The target was the bacterial transcription elongation factor GreAB, possibly a single domain of it. The binding site spanned helices, strands and loops, with a mixture of nonpolar and charged side chains.

Target sequence: MSTMTSNRTIYITKADMTRLRSLIESMKSSREDLKTLRAELDQAQVVTAEELPEDVISMNSKASLRDLETDELMVYTLVFPAKANIDEGMISVLAPIGTAMLGRKVGDEFAWQIPAGTVRLKVENVLYQPEAAGHFNL

The binder was a 118-residue nanobody, which started as: QVQLVETGGGLVQAGGSLRLSCATSGFTVSKYIMGWYRQAPGKERELVASILRSGGTYYADSVKGRFTISRDNAKNTISLEMNSLKPDDTAVYYCNIGGGFRDGDDNWGQGTQVTVSS

Modelled complex:
Amino acid sequence: MSTMTSNRTIYITKADMTRLRSLIESMKSSREDLKTLRAELDQAQVVTAEELPEDVISMNSKASLRDLETDELMVYTLVFPAKANIDEGMISVLAPIGTAMLGRKVGDEFAWQIPAGTVRLKVENVLYQPEAAGHFNL
Amino acid sequence: QVQLVETGGGLVQAGGSLRLSCATSGFTVSKYIMGWYRQAPGKERELVASILRSGGTYYADSVKGRFTISRDNAKNTISLEMNSLKPDDTAVYYCNIGGGFRDGDDNWGQGTQVTVSS
């Protein structure tokens, strides 16, 4: 599933890095699907909340995404798994789309492979970013 | 909460037909890639057919030309029309959200048993 380029470097806050590392450590070591997320975290640049650009999708950010095939606009919040709720648009960071969303900024396009073809999305807006709103420790 | 209920399975002779239905609640089917999956005893669950948000469809090679997936947005349902059934199609059939929108440990319904006798 999902192909993410290993050469992208994302910005991540220290708080999010700590929580994401803890999450991955709590999972079974045999989960091969976490290798992409782990690799991205290994290469990520850790920044302060003040250094994080406001148009970047961080944990608990709400973003609008454009489906480049259908031209539909979708709104999702990127969450830790315990808060995942597809009915409310809360997408786990462990789901392929959630992993692909982390660290993307407005204007970024990303894609992943599925048996039916390629899913292609564009980040159109970051509607809520906790760091920009001053909401820490979410 | 997301719920998916599969119906329409049964026992059928080889060459016969069945139509499966997936009743959903807790989400809008047209906003997601939806799939039909099947699991035979002792085998892993495999994707049989998908319908994209665009309406485009995908079929596994083993069922291409015999199965048709469809979506009814007004009823919030997904269907699988199965023709020219073979004994190898015997399995429990499931519907679910696909395309990487849920973690791999997502909830599955009970499924519906399809048994094709020779």

All structures and effects described here are predictions from a model, and none was tested by experiment. Numbering is sequential along each chain, not an antibody scheme.

Initially, the binder's CDR1 loop lay against target I86, CDR2 reached target D67, E69 and E72, and CDR3 met target R31, I97 and W112. Each variant was built on and compared with the baseline, the best design up to that point.

## Variant 1: I33A, S54G, G100F, F101P

Together, I33A, S54G, G100F and F101P gave a large predicted loss. In the baseline, binder I33 had rested on target I114, and binder S54 had hydrogen-bonded to target E69. In CDR3, G100 had paired its backbone with target I97, while F101 covered target Y76 and I97. The variant could not be placed reliably, so no single mutation could be blamed.

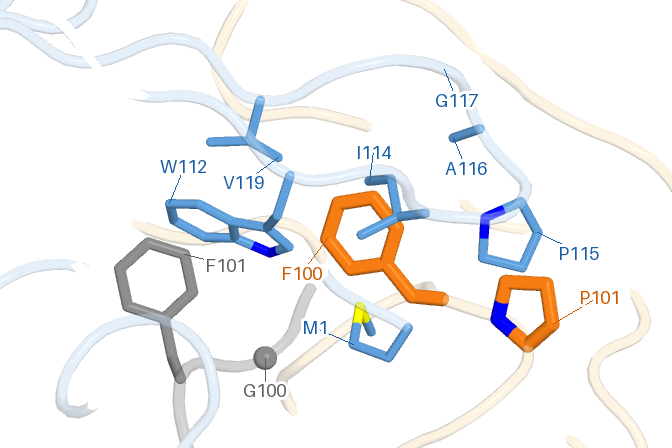
G100F and F101P laid onto the baseline pose, with old side chains gray, new ones orange and target residues, including W112, I114 and V119, blue. The close-ups each come from a single predicted structure, whose polar contacts are dashed; only those that persist from model to model count as bonds in the text.

## Variant 2: T28S, G98L

The pair T28S and G98L was far inferior by the score. Neither T28 in CDR1 nor G98 in CDR3 had made a consistent contact, and the variant's binding position was uncertain, leaving the loss unexplained.

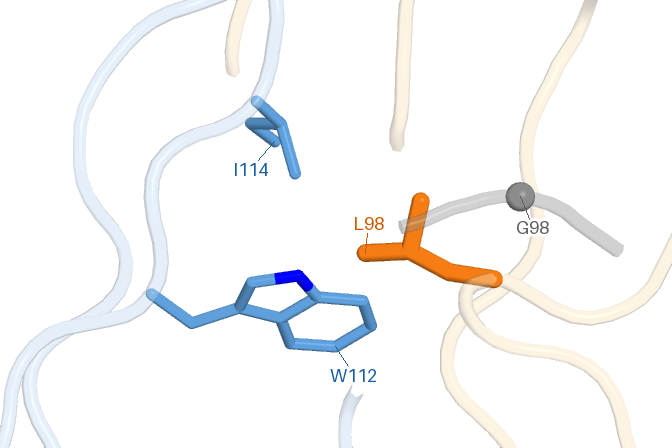
G98L beside target W112 and I114.

## Variant 3: G56R, G98L, G99K, G100F

Replacing four glycines through G56R, G98L, G99K and G100F brought a predicted gain and a new baseline. In CDR2, R56 formed a salt bridge with target E69 where glycine had made no contact. In CDR3, L98 reached target I114, while K99 lost the backbone hydrogen bond to target W112 and only grazed the surface.

Binder F100 kept its backbone bond to target I97 and settled its ring against target P96, I97, W112 and L121. Covering this nonpolar patch plausibly helped, although the gain belonged to the mutations as a group.

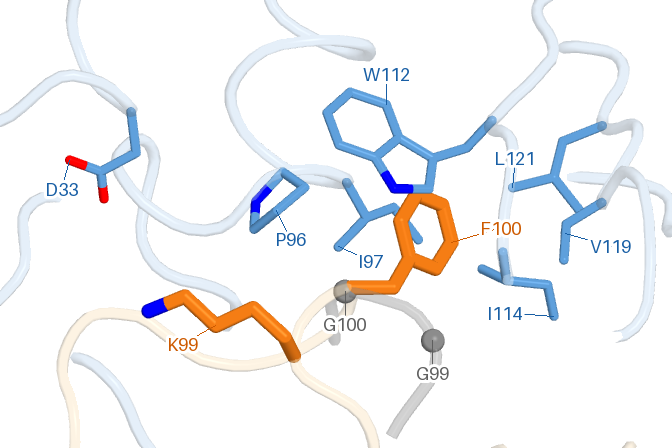
G100F and G99K with target D33, P96, I97, W112 and L121.

## Variant 4: D103R

A large predicted loss followed D103R in CDR3. The aspartate had formed a salt bridge with target R31 and touched target L94; with arginine, no dependable pose emerged. Reversing the charge probably turned attraction into repulsion.

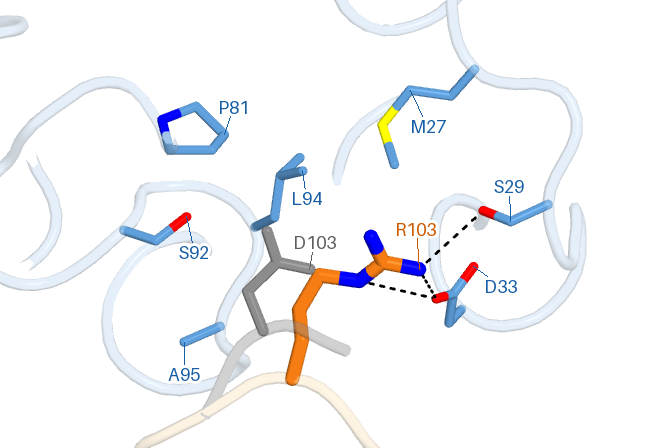
D103R near target D33, S92 and L94.

## Variant 5: Y32F, F101G

Combining Y32F and F101G made the design far inferior by the score. Binder Y32 had leaned on target I86 and hydrogen-bonded to its backbone, and binder F101 had contacted target I97. The mutations removed a hydroxyl and an entire ring, but their effects were not separated, and the resulting pose was unreliable.

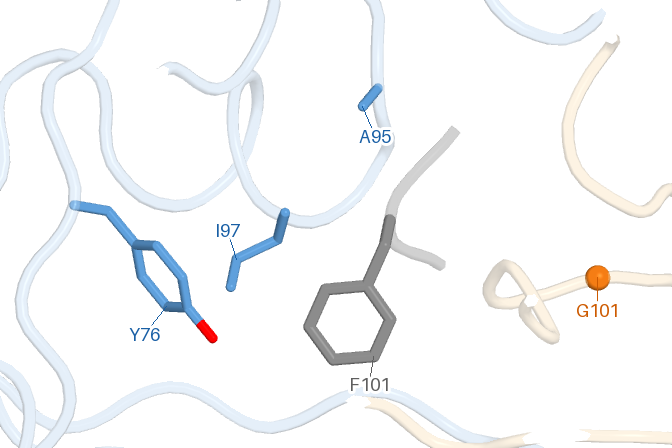
F101G laid onto the baseline pose, with target Y76, A95 and I97.

## Variant 6: I33M, K99H, R102F, D103E

The set I33M, K99H, R102F and D103E produced a predicted loss. Binder M33 pressed on target V119, which isoleucine had only brushed, while binder H99 and F102 stayed peripheral. Binder E103 preserved the contacts with target R31 and L94. Elsewhere, binder L98 lost target I114, but these modest changes identified no clear cause.

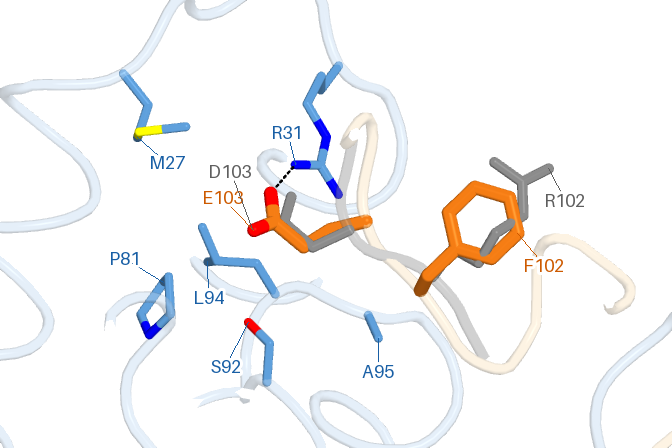
D103E and R102F with target R31, S92, L94 and A95.

## Variant 7: R53Y

With R53Y in CDR2, the prediction was essentially unchanged, and the baseline kept arginine. Salt bridges to target D67 and E72 gave way to packing against both and a hydrogen bond to D67, while contact with target M74 persisted. Binder K31 and Y32 also picked up target Y76. The new contacts apparently offset the lost charge pairs.

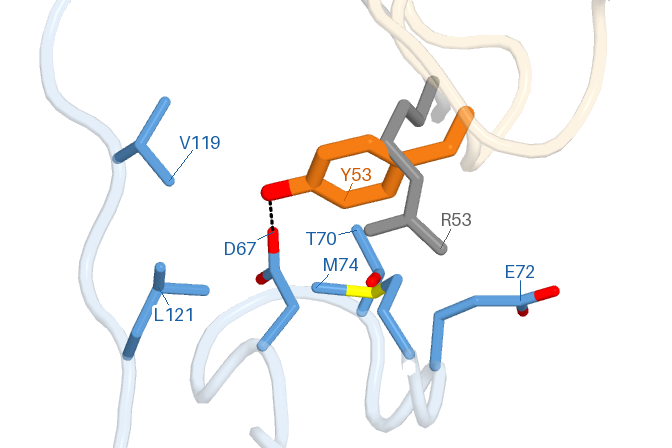
R53Y among target D67, E72 and M74.

## Variant 8: Y32I, Y58F

The variant carrying Y32I and Y58F was far superior by the score and became the baseline. Binder I32 still touched target I86 but lacked tyrosine's hydrogen bond. In CDR2, F58 exchanged target P115 for I114 and retained A116.

The pose shifted, and binder T28 and K31 gained hydrogen bonds to target D87. These may have outweighed two lost contacts, binder R53 with target D67 and binder L98 with target I114.

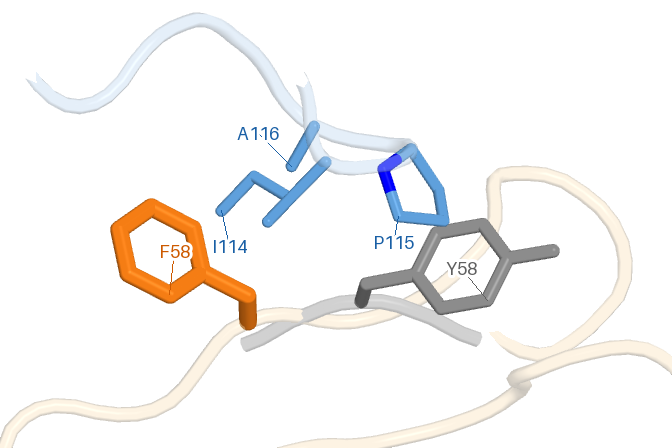
Y58F beside target I114, P115 and A116.

## Variant 9: I33A

On its own, I33A in CDR1 yielded a predicted gain and was carried forward. Isoleucine had by now come to rest on target W112, whereas alanine made no lasting contact. Binder F58 gained target G117, and binder F101 lost target Y76. The contacts did not readily explain the gain, though a smaller residue may have given its neighbours room to settle.

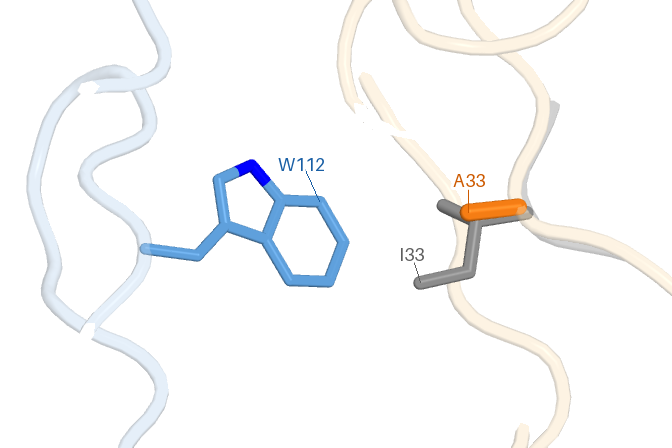
I33A next to target W112.

## Variant 10: I32Y

Restoring tyrosine through I32Y caused a large predicted loss. Isoleucine had touched only target I86; tyrosine added target Y76 and recovered the hydrogen bond to the I86 backbone. However, the bonds from binder T28 and K31 to target D87 vanished. Tyrosine thus seemed to gain local contacts at the expense of the rest of CDR1, suggesting that Y32I had mattered in variant 8.

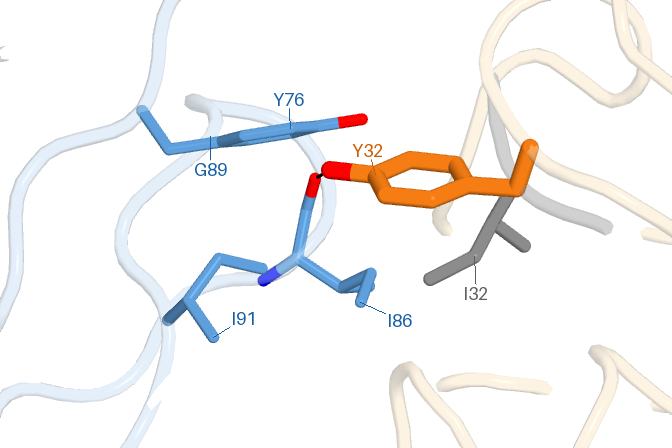
I32Y with target Y76, I86, G89 and I91.

## Variant 11: A33T, F100I

With A33T and F100I, the design was far inferior by the score. Binder T33, like alanine, made no persistent contact. Binder F100 had covered target M4, P96, I97, F110 and W112, but isoleucine kept only the packing on W112 and the backbone bond to I97. The reduced nonpolar contact probably contributed.

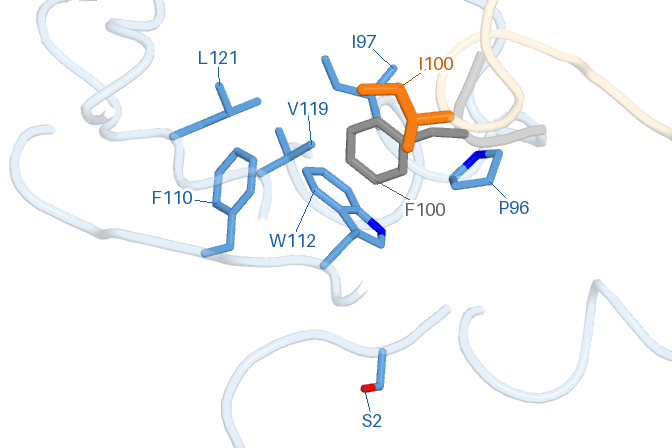
F100I with target P96, I97, F110, W112 and V119.

## Variant 12: F100I

Taken alone, F100I gave a predicted loss. The same packing disappeared while the backbone bond survived, suggesting that the broad ring filled this patch better than a branched side chain. The larger loss in variant 11 implied an additional cost from A33T.

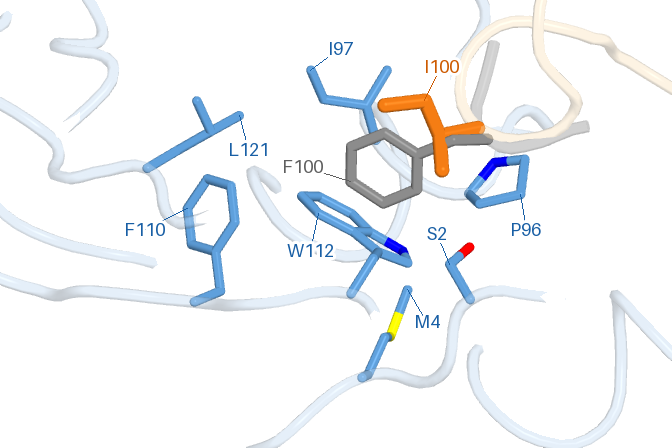
F100I with target M4, P96, I97, F110 and W112.

## Variant 13: R56G, F100G

Returning to glycine through R56G and F100G led to a large predicted loss. The mutations removed both the charge paired with target E69 and the ring lying against target W112. No trustworthy pose remained, and the cost could not be divided between them.

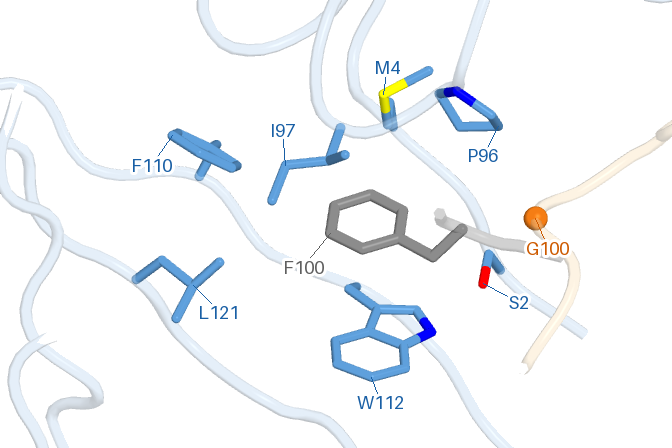
F100G laid onto the baseline pose, with target P96, I97, F110 and W112.

## Variant 14: S54P, F58Y, Y59H, D103Y

The combination S54P, F58Y, Y59H and D103Y proved far inferior by the score. In CDR2, P54 sat more closely on target E72, Y58 hydrogen-bonded to target E69 but left G117, and H59 remained marginal. Binder Y103 lay against target M27, R31, D33 and L94, without aspartate's salt bridge to R31 or hydrogen bond to S92. Binder K99 also came near the like charge of target R31. Losing the acid was a plausible, though not isolated, cause.

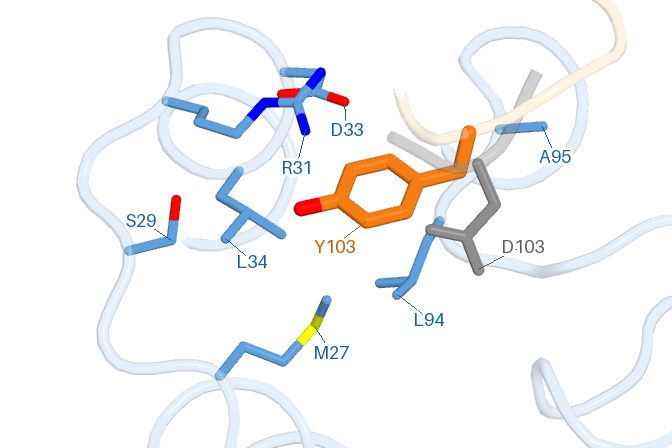
D103Y among target M27, R31, D33 and L94.

## Variant 15: K99Y, R102Y, D103F, G104D

Changing CDR3 through K99Y, R102Y, D103F and G104D resulted in a large predicted loss. In a shifted pose, three formerly peripheral binder positions engaged: Y99 with target I97, W112 and V119, Y102 around target L94 to P96, and D104 in a salt bridge with target R31.

Meanwhile, binder F103 lost the aspartate's contacts, binder K31 released target D87, and binder F58 left target I114 and G117. The added contacts apparently could not compensate for those displaced.

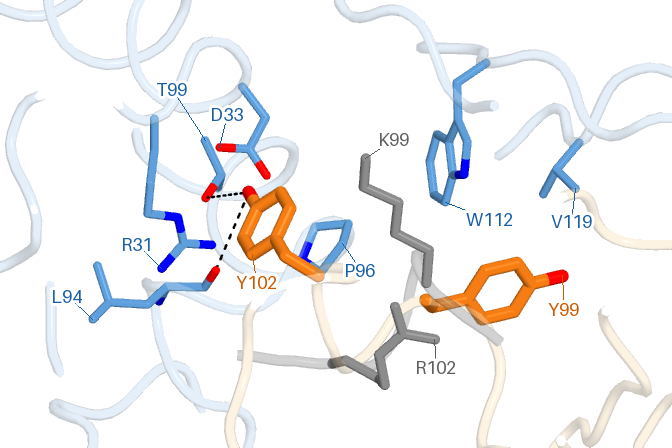
R102Y and K99Y, with the old binder laid onto the new pose, near target R31, L94, P96 and W112.

## What the predictions favored

Variant 9 was the best design, far superior to the start by the score and with a confidently modelled interface. It carried Y32I, I33A, G56R, Y58F, G98L, G99K and G100F.

Final sequence: QVQLVETGGGLVQAGGSLRLSCATSGFTVSKIAMGWYRQAPGKERELVASILRSGRTFYADSVKGRFTISRDNAKNTISLEMNSLKPDDTAVYYCNILKFFRDGDDNWGQGTQVTVSS

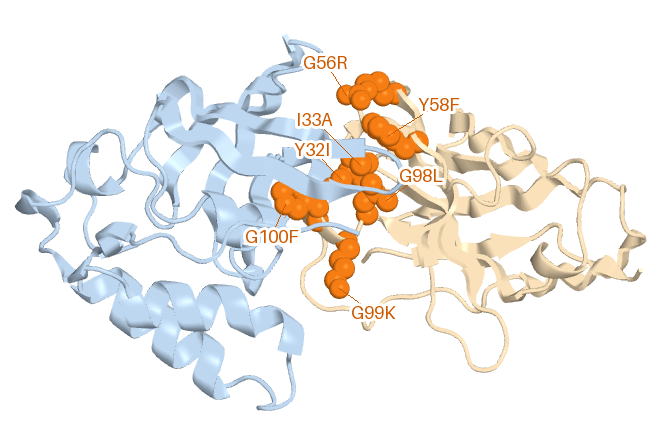
The whole final complex, with the target pale blue, the binder pale orange and side chains that differ from the start as orange spheres.

The predictions favored an aromatic centre: phenylalanine at binder position 100, spread over target P96, I97, F110 and W112, with binder F101 alongside. They also favored aspartate at binder position 103, facing target R31 and S92. In CDR1, the preference was for isoleucine at 32 and a small alanine at 33, with binder T28 and K31 bonded to target D87.

In CDR2, R56 paired with target E69 and F58 covered target I114, although neither was tested alone. Binder position 53 accepted arginine or tyrosine.

The predictions argued against shrinking the ring at binder position 100, reversing the charge at 103, enlarging 33 or restoring tyrosine at 32. More generally, they disfavored extra contacts that came at the cost of the hydrogen bonds to target D87.